Scientist: The target is thioredoxin: MEQIKELTDEKLANITQNGRVVVEFSADWCPDCRFLEPFMPAIEQDFADAKFYNVDRDESIDIAKKLNIMGIPSFVVYQDGQEIGRLVNKDRKTKKEVEDFLRSLD

The starting nanobody, numbered sequentially along its chain, is: DVQLVESGGGSVQAGGSLRLSCAASGRTSSIDIVAWFRQAPGKEREFVVAIKISSLITSYADSVKGRFTISVDNAKDTVYLQMNSLKPEDTAVYYCAAIDKDSGFPGDFDYWGLGTQVTVSS

Co-folded model of the target and the binder:
Amino acid sequence: MEQIKELTDEKLANITQNGRVVVEFSADWCPDCRFLEPFMPAIEQDFADAKFYNVDRDESIDIAKKLNIMGIPSFVVYQDGQEIGRLVNKDRKTKKEVEDFLRSLD
Amino acid sequence: DVQLVESGGGSVQAGGSLRLSCAASGRTSSIDIVAWFRQAPGKEREFVVAIKISSLITSYADSVKGRFTISVDNAKDTVYLQMNSLKPEDTAVYYCAAIDKDSGFPGDFDYWGLGTQVTVSS
């Protein structure tokens, strides 16, 4: 999964403009993010048709606020430049919950 | 409101140990996450460790993993940081910080202590 430290409106448009793109928001201090982290490689493999990016919420706080990312870890999914779904809250997320969400977008 | 007071800092030789305490007072039931940050002279403040109070799930910075351990005593509203195998690069002011469950934009650290100095000599 590619890490993006400082996400801007321009960068977001660039990385999401083609295909299915999954953007995960997280932070190093976030225990729920650390809980999910070991499962992300398997999730990426199970959804290999999508491109995954991880964004540091604190280094990209302006864009996180614009997107209303009200908790972490959170996911926003794009298809050809348009948001098609999101899983945004402060709750811990399991591998199953994330995969169920991603599957629901088909 | 919540107030956080750190204690337990001091000077120690490399390879030694220290235990920091972060005592919380006020509306302590509103605390969601407690974390330790540190700042060395001339450097940006950096994340050390965090714990979610409700689940006790932790996050450690790679630089301290295996050497530092965070723990909670809910009866005393106190969080501890056990620092073992200390290195000169661990020298910093250590700050306790907390996230309120009711924060306006979730994930911002709402409460900060004034810090406690840790000095590790070679």

Colleague: Every structure and binding effect we discuss is a computed prediction, not a measurement.

Scientist: Binder Pro106 rests on target Met70, and binder Asp108 forms a salt bridge with target Arg57. Would you expect p.Pro106Glu/p.Asp108Gln to loosen the hold?

Colleague: No, the predicted hold is about unchanged, so the starting sequence remains the working design. Glu106 makes backbone hydrogen bonds to target Arg57 and Met70 and lies against Lys90, while Gln108 only grazes target Asp58. The gains may offset losing the salt bridge and binder Gly107's bond to Arg57.

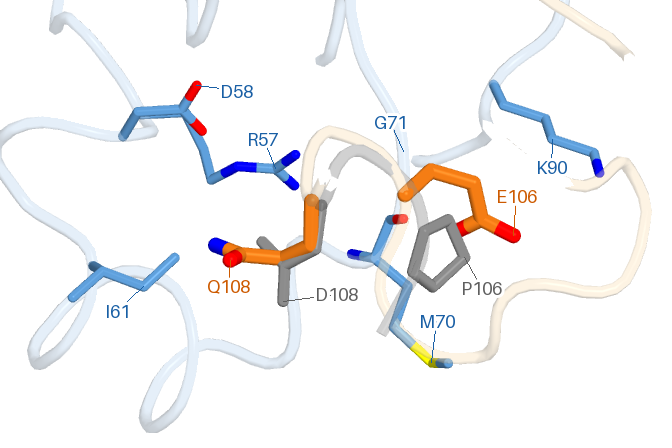
The p.Pro106Glu/p.Asp108Gln mutations, with old side chains gray, new ones orange, and target residues including Arg57, Met70 and Lys90 blue. Here and below, any dashes link polar atoms that lie close in one sampled model; a bond that most other predictions lack is treated as absent in the text.

Scientist: Binder Lys52 touches target Pro31 and pairs with target Asp32. Binder Phe105 nestles among target Arg57, Ile61, Lys65, Ile69 and Met70. What's the effect of p.Lys52Arg/p.Phe105Glu?

Colleague: Negative, by prediction. No reliable pose emerges. A carboxylate probably suits that largely nonpolar patch poorly, though either mutation could be responsible.

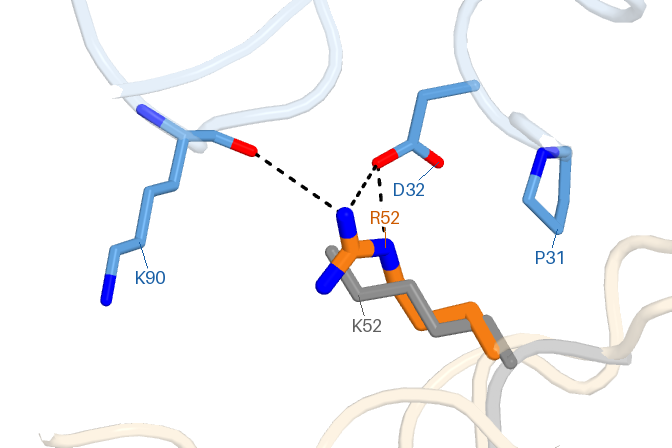
The p.Lys52Arg mutation with target Pro31, Asp32 and Lys90.

Scientist: Lys52 has that same salt bridge, and binder Gly107's backbone bonds to target Arg57. True or false: p.Lys52Ser/p.Gly107Ser would outperform the working design.

Colleague: False, it is predicted to underperform. Its placement is too uncertain for contacts to explain why.

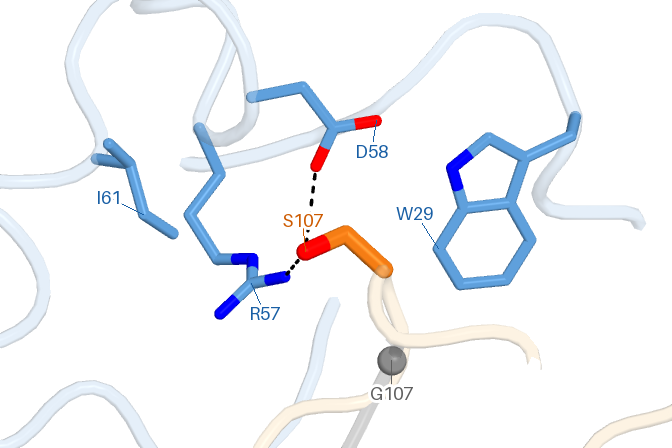
The p.Gly107Ser mutation with target Trp29, Arg57, Asp58 and Ile61.

Scientist: Binder Ile57, in CDR2, contacts target Pro31, Phe35 and Arg92. Would p.Ile57Leu be worth keeping?

Colleague: Yes, predicted binding improves, and it joins the working design. Leu57 keeps Phe35 and Arg92, although both it and binder Ala50 ease off Pro31. Leucine's different branching may fit better against the target helix carrying Phe35.

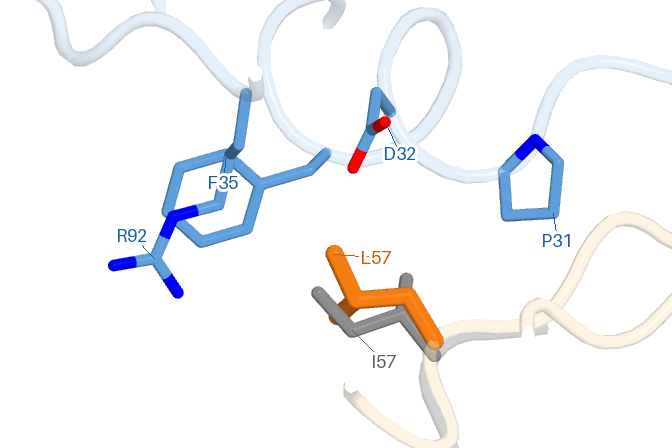
The p.Ile57Leu mutation with target Pro31, Phe35 and Arg92.

Scientist: In CDR3, binder Ile99 leans on target Trp29, and binder Gly107 now just brushes target Trp29 and Arg57. Would you expect p.Ile99Gln/p.Gly107Asn to loosen the hold?

Colleague: No, the modelled hold tightens, and both carry forward. Gln99 hydrogen-bonds to target Lys90, while Asn107 has no lasting partner. Binder Asp108 settles against target Trp29, near the like-charged Asp58, and binder Pro106 loses target Arg57 and Met70. The new hydrogen bond may help, but this round cannot separate the mutations.

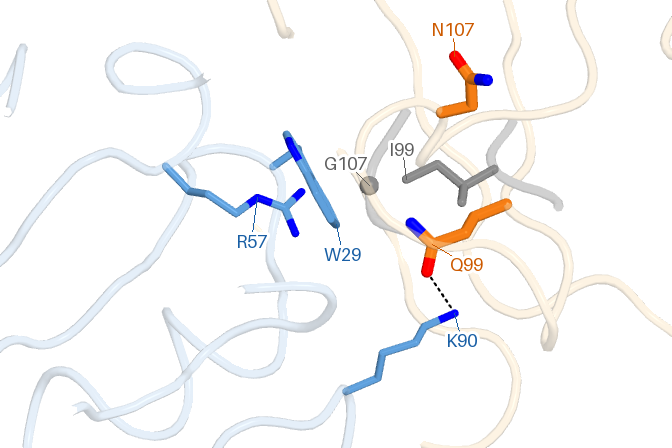
The p.Ile99Gln/p.Gly107Asn mutations with target Trp29, Arg57 and Lys90.

Scientist: Binder Lys52 still meets target Pro31 and Asp32, and binder Phe105 covers target Arg57, Ile61, Ala64, Lys65 and Met70. What's the effect of p.Lys52Ala/p.Phe105Ala?

Colleague: Strongly negative, as computed. Ala52 keeps Pro31 without the salt bridge, and Ala105 loses hold of the patch. Removing the ring's broad packing is a plausible cost, though both mutations may contribute.

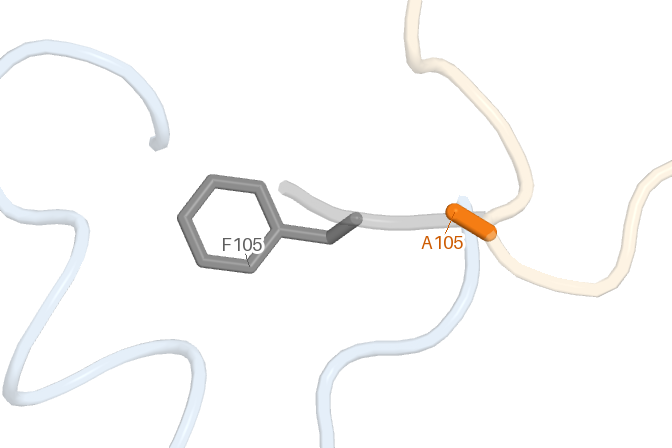
The p.Phe105Ala mutation, with the old binder laid onto the new pose and no target residue near enough to draw.

Scientist: Besides those Lys52 and Phe105 contacts, binder Ala50 skims target Trp29 and Pro31, and binder Ser103 skims target Lys90. True or false: p.Ala50Val/p.Lys52Gln/p.Ser103Tyr/p.Phe105Tyr would outperform the working design.

Colleague: False, it is predicted to fall far behind. Val50 packs against Pro31, and Tyr105 keeps most of the patch and bonds to target Ile69's backbone, but Gln52 and Tyr103 find no stable partners. The binder shifts, giving up contacts with target Asp28, Trp29 and Phe35, which probably outweighs its gains.

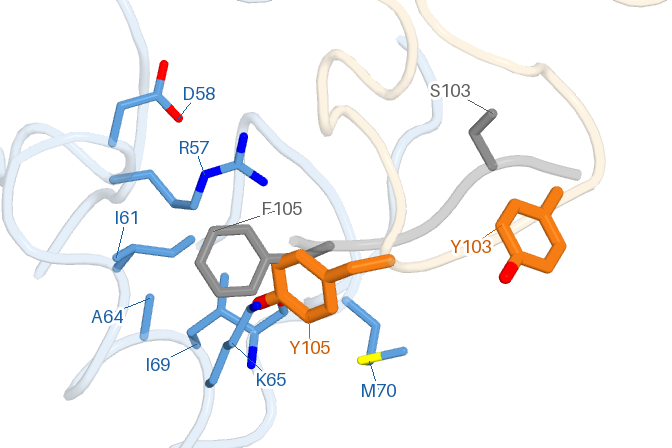
The p.Ser103Tyr/p.Phe105Tyr mutations with target residues including Ile61, Lys65 and Ile69.

Scientist: Binder Asp108 and Phe109 both touch target Trp29, and Asp108 pairs with target Arg57. With Lys52 and Ser103 placed as before, would p.Lys52His/p.Ser103Tyr/p.Asp108Asn/p.Phe109Tyr be worth keeping?

Colleague: No, predicted binding declines sharply, leaving no trustworthy pose. Asparagine cannot form the salt bridge, and an added hydroxyl might disturb packing at Trp29, but the cause is unresolved.

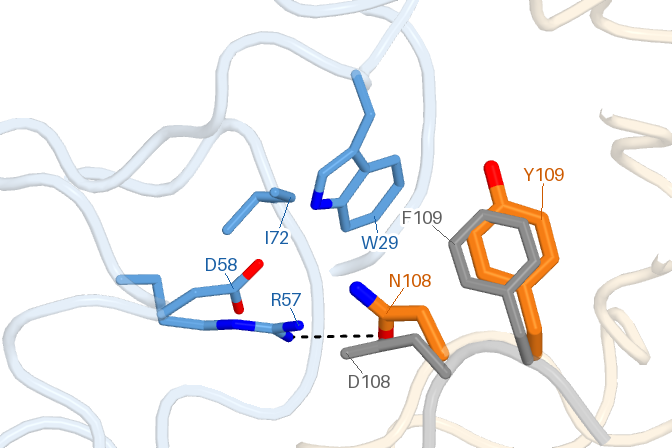
The p.Asp108Asn/p.Phe109Tyr mutations with target Trp29, Arg57 and Asp58.

Scientist: Binder Ile33, in CDR1, also sits against target Trp29, while binder Ser103 hardly reaches target Lys90. Would you expect p.Ile33Thr/p.Ser103Trp to loosen the hold?

Colleague: Yes, the predicted hold loosens greatly. Neither new residue keeps a target contact. Smaller, more polar threonine probably covers the target's indole ring poorly, though the bulky Trp103 could also hurt.

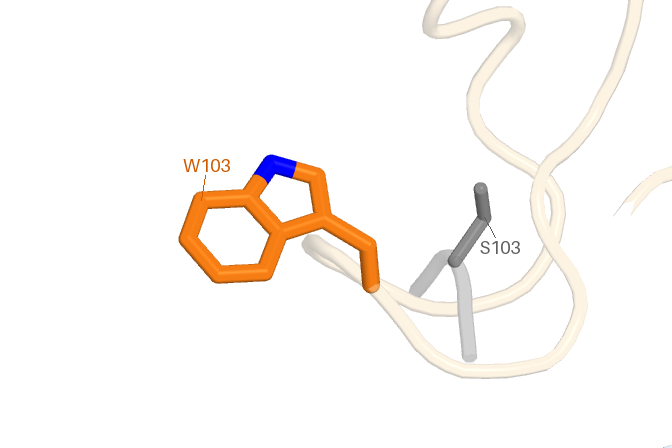
The p.Ser103Trp mutation, with the old binder laid onto the new pose and no target residue within drawing range.

Scientist: Binder Asp32 grazes target Lys90, to which binder Lys101 makes a backbone hydrogen bond. Binder Ile33 contacts target Trp29, and binder Gly104 brushes target Met70. What's the effect of p.Asp32Tyr/p.Ile33Val/p.Lys101Arg/p.Gly104Gln?

Colleague: Very negative, in the prediction. Tyr32 lies against Lys90 and Gln104 still brushes Met70, but Val33 scarcely reaches Trp29 and Arg101 disengages. Those losses may explain the drop.

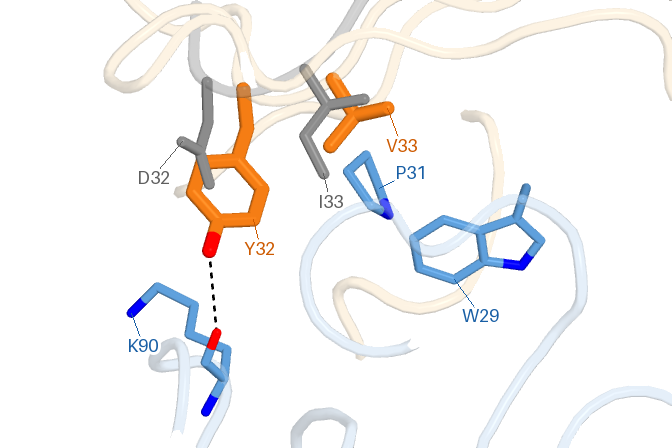
The p.Asp32Tyr/p.Ile33Val mutations with target Trp29, Pro31 and Lys90.

Scientist: Take binder Asp32 alone, with its faint touch on target Lys90. True or false: p.Asp32Lys would outperform the working design.

Colleague: False, it is expected to underperform. Lys32 touches Lys90 just as faintly, and binder Lys101 loses its backbone bond there. That loss, with nothing gained, may be the cost.

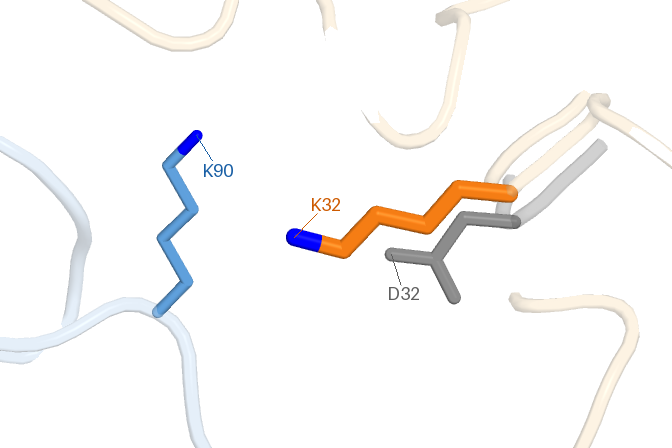
The p.Asp32Lys mutation with target Lys90.

Scientist: Binder Ile33 rests on target Trp29. If p.Ile33Tyr were adopted, would it be worth keeping?

Colleague: No, computed binding falls steeply. Yet Tyr33 contacts target Trp29 and Pro31 and hydrogen-bonds to target Asp32, and binder Ser59 gains Pro31. The contacts don't explain this result, although the larger ring might strain a space that suits isoleucine.

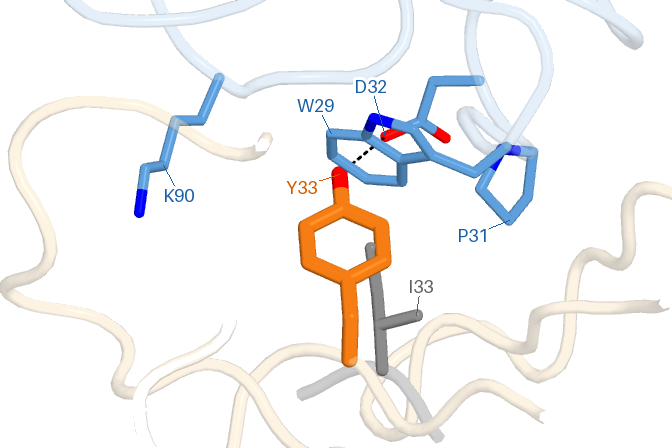
The p.Ile33Tyr mutation with target Trp29, Pro31 and Asp32.

Scientist: Binder Ser103 skims target Lys90, and binder Phe109 presses against target Trp29. Would you expect p.Ser103Phe/p.Phe109Leu to loosen the hold?

Colleague: Yes, the modelled hold is much looser, and the pose is uncertain. Leucine may be a poor substitute for a flat aromatic face beside tryptophan, but Phe103 could share the blame.

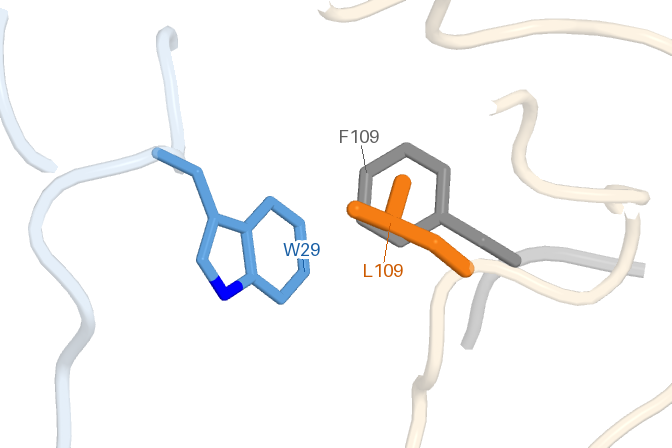
The p.Phe109Leu mutation with target Trp29.

Scientist: Binder Lys101 has its backbone bond to target Lys90, which binder Asp102 only grazes. What's the effect of p.Lys101Asp/p.Asp102Trp?

Colleague: Strongly negative for predicted binding. Asp101 hardly meets Lys90 despite their opposite charges, Trp102 finds no lasting partner, and binder Asp108 leaves target Trp29. The mutations may rearrange CDR3.

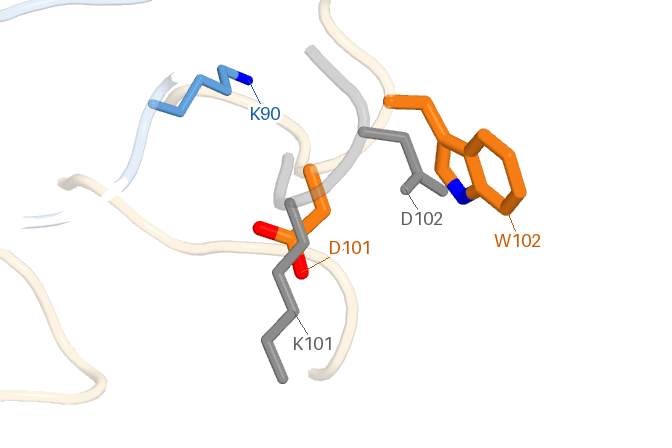
The p.Lys101Asp/p.Asp102Trp mutations with target Lys90.

Scientist: Binder Ile33 covers target Trp29, and binder Phe105 covers the patch around target Ile61. True or false: p.Ile33Gly/p.Phe105Asn would outperform the working design.

Colleague: False, it is predicted to do far worse. There is no dependable pose, plausibly because nonpolar bulk disappears from two parts of the interface at once.

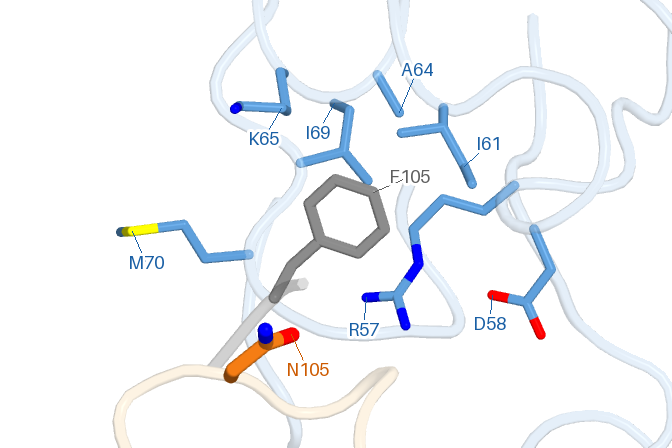
The p.Phe105Asn mutation laid onto the earlier design's pose, with target residues including Arg57, Ile61 and Lys65.

Scientist: Binder Thr28 has no stable target contact, binder Asp32 grazes target Lys90, and binder Gly104 brushes target Met70. Binder Lys52 meets target Pro31 and Asp32. Would p.Thr28Ile/p.Asp32Lys/p.Lys52Ser/p.Gly104Gln be worth keeping?

Colleague: Yes, predicted binding improves, and all four enter the working design. Lys32 hydrogen-bonds to target Lys90's backbone as binder Lys101 loses its bond. Ser52 keeps Pro31 without the salt bridge, while Ile28 and Gln104 have no steady partners. Since p.Asp32Lys alone does worse, context matters. Perhaps removing Lys52 makes another positive charge easier to accommodate, but no single mutation can take the credit.

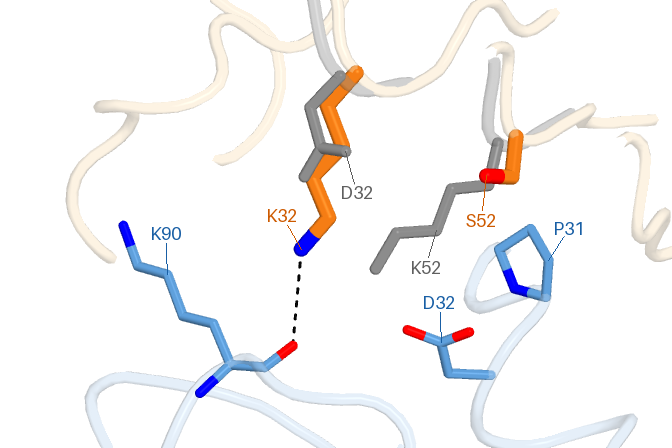
The p.Asp32Lys/p.Lys52Ser mutations with target Pro31, Asp32 and Lys90.

Scientist: Binder Ser52 touches target Pro31. Binder Asp108 lies against target Trp29 and pairs with target Arg57, close to target Asp58. Would you expect p.Ser52Asp/p.Asp108Tyr to loosen the hold?

Colleague: Yes, the computed hold loosens greatly. Asp52 keeps Pro31 but brings negative charge beside target Asp32. Tyr108 contacts Trp29 and Asp58 without the salt bridge, and binder Lys32 loses its bond to target Lys90. Repulsion and lost polar contacts probably outweigh some added packing elsewhere.

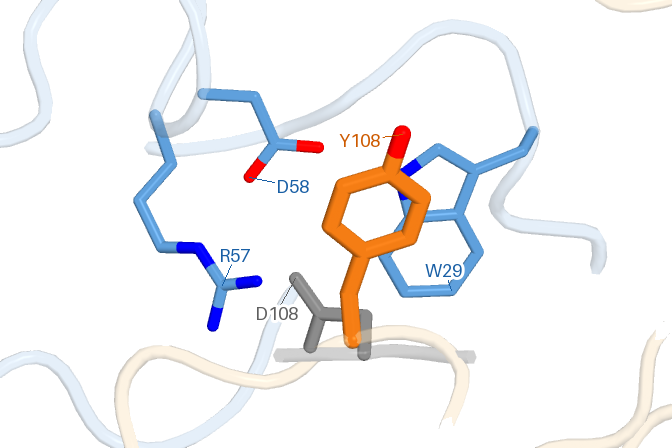
The p.Asp108Tyr mutation with target Trp29, Arg57 and Asp58.

Scientist: Binder Leu57 rests on target Phe35, and binder Phe109 on target Trp29. Binder Ser103 now makes a backbone bond to target Lys90, which binder Asp102 skims. What's the effect of p.Leu57Tyr/p.Asp102Phe/p.Ser103Glu/p.Phe109Gln?

Colleague: Heavily negative, as predicted. No convincing pose forms, so disrupted packing against the two target rings is only a guess.

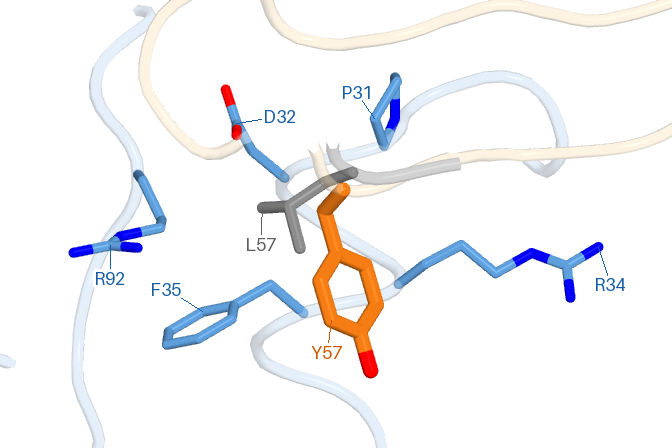
The p.Leu57Tyr mutation with target residues including Pro31, Phe35 and Arg92.

Scientist: Binder Lys101 now only grazes target Lys90, and binder Phe105 covers target Arg57, Ile61, Ala64 and Lys65. True or false: p.Lys101Ala/p.Phe105Tyr would outperform the working design.

Colleague: False, it is predicted to underperform. Ala101 still grazes Lys90, and binder Ser103 gains a hydrogen bond there. Tyr105 bonds to Arg57's backbone and reaches target Met70 but leaves Ile61, while binder Tyr60 loses its backbone bond to target Arg34. The new bonds may not repay the altered fit.

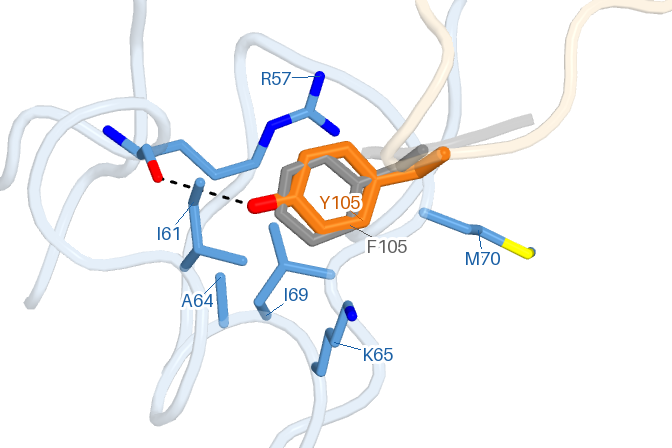
The p.Phe105Tyr mutation with target residues including Arg57, Ile61 and Met70.

Scientist: Which design comes out best overall?

Colleague: The one carrying p.Thr28Ile/p.Asp32Lys/p.Lys52Ser/p.Ile57Leu/p.Ile99Gln/p.Gly104Gln/p.Gly107Asn. It is predicted to bind far better than the start, with a confidently modelled interface. Its sequence is: DVQLVESGGGSVQAGGSLRLSCAASGRISSIKIVAWFRQAPGKEREFVVAISISSLLTSYADSVKGRFTISVDNAKDTVYLQMNSLKPEDTAVYYCAAQDKDSQFPNDFDYWGLGTQVTVSS

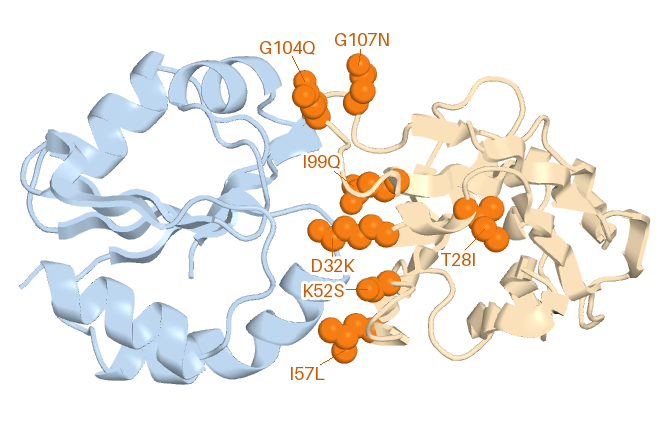
The whole final complex, with the target pale blue, the binder pale orange and side chains that differ from the start as orange spheres.

Scientist: So what does this target want from a binder?

Colleague: The predictions favor nonpolar cover for target Trp29, supplied by binder Ile33, Phe47 and Phe109. They also favor binder Phe105 against the helical patch of target Arg57, Ile61, Ala64 and Lys65, and leucine at binder position 57 against target Phe35, the only gain traced to a single mutation.

Around that packing, they favor polar anchors. Binder Asp108 pairs with target Arg57, binder Ser59 and Tyr60 bond to target Arg34, and Ser59 also bonds to target Asp28's backbone. Binder Lys32 and Ser103 bond to target Lys90, although Lys32 is favored only in a combination that includes the small, neutral Ser52.

They argue against resizing binder Ile33, replacing Phe105, Asp108 or Phe109, putting aromatics at binder positions 102 or 103, and placing an acid beside target Asp32. Most of those warnings rest on combined mutations, so individual blame is uncertain. Extra contacts alone are no guarantee of better predicted binding, as p.Ile33Tyr shows.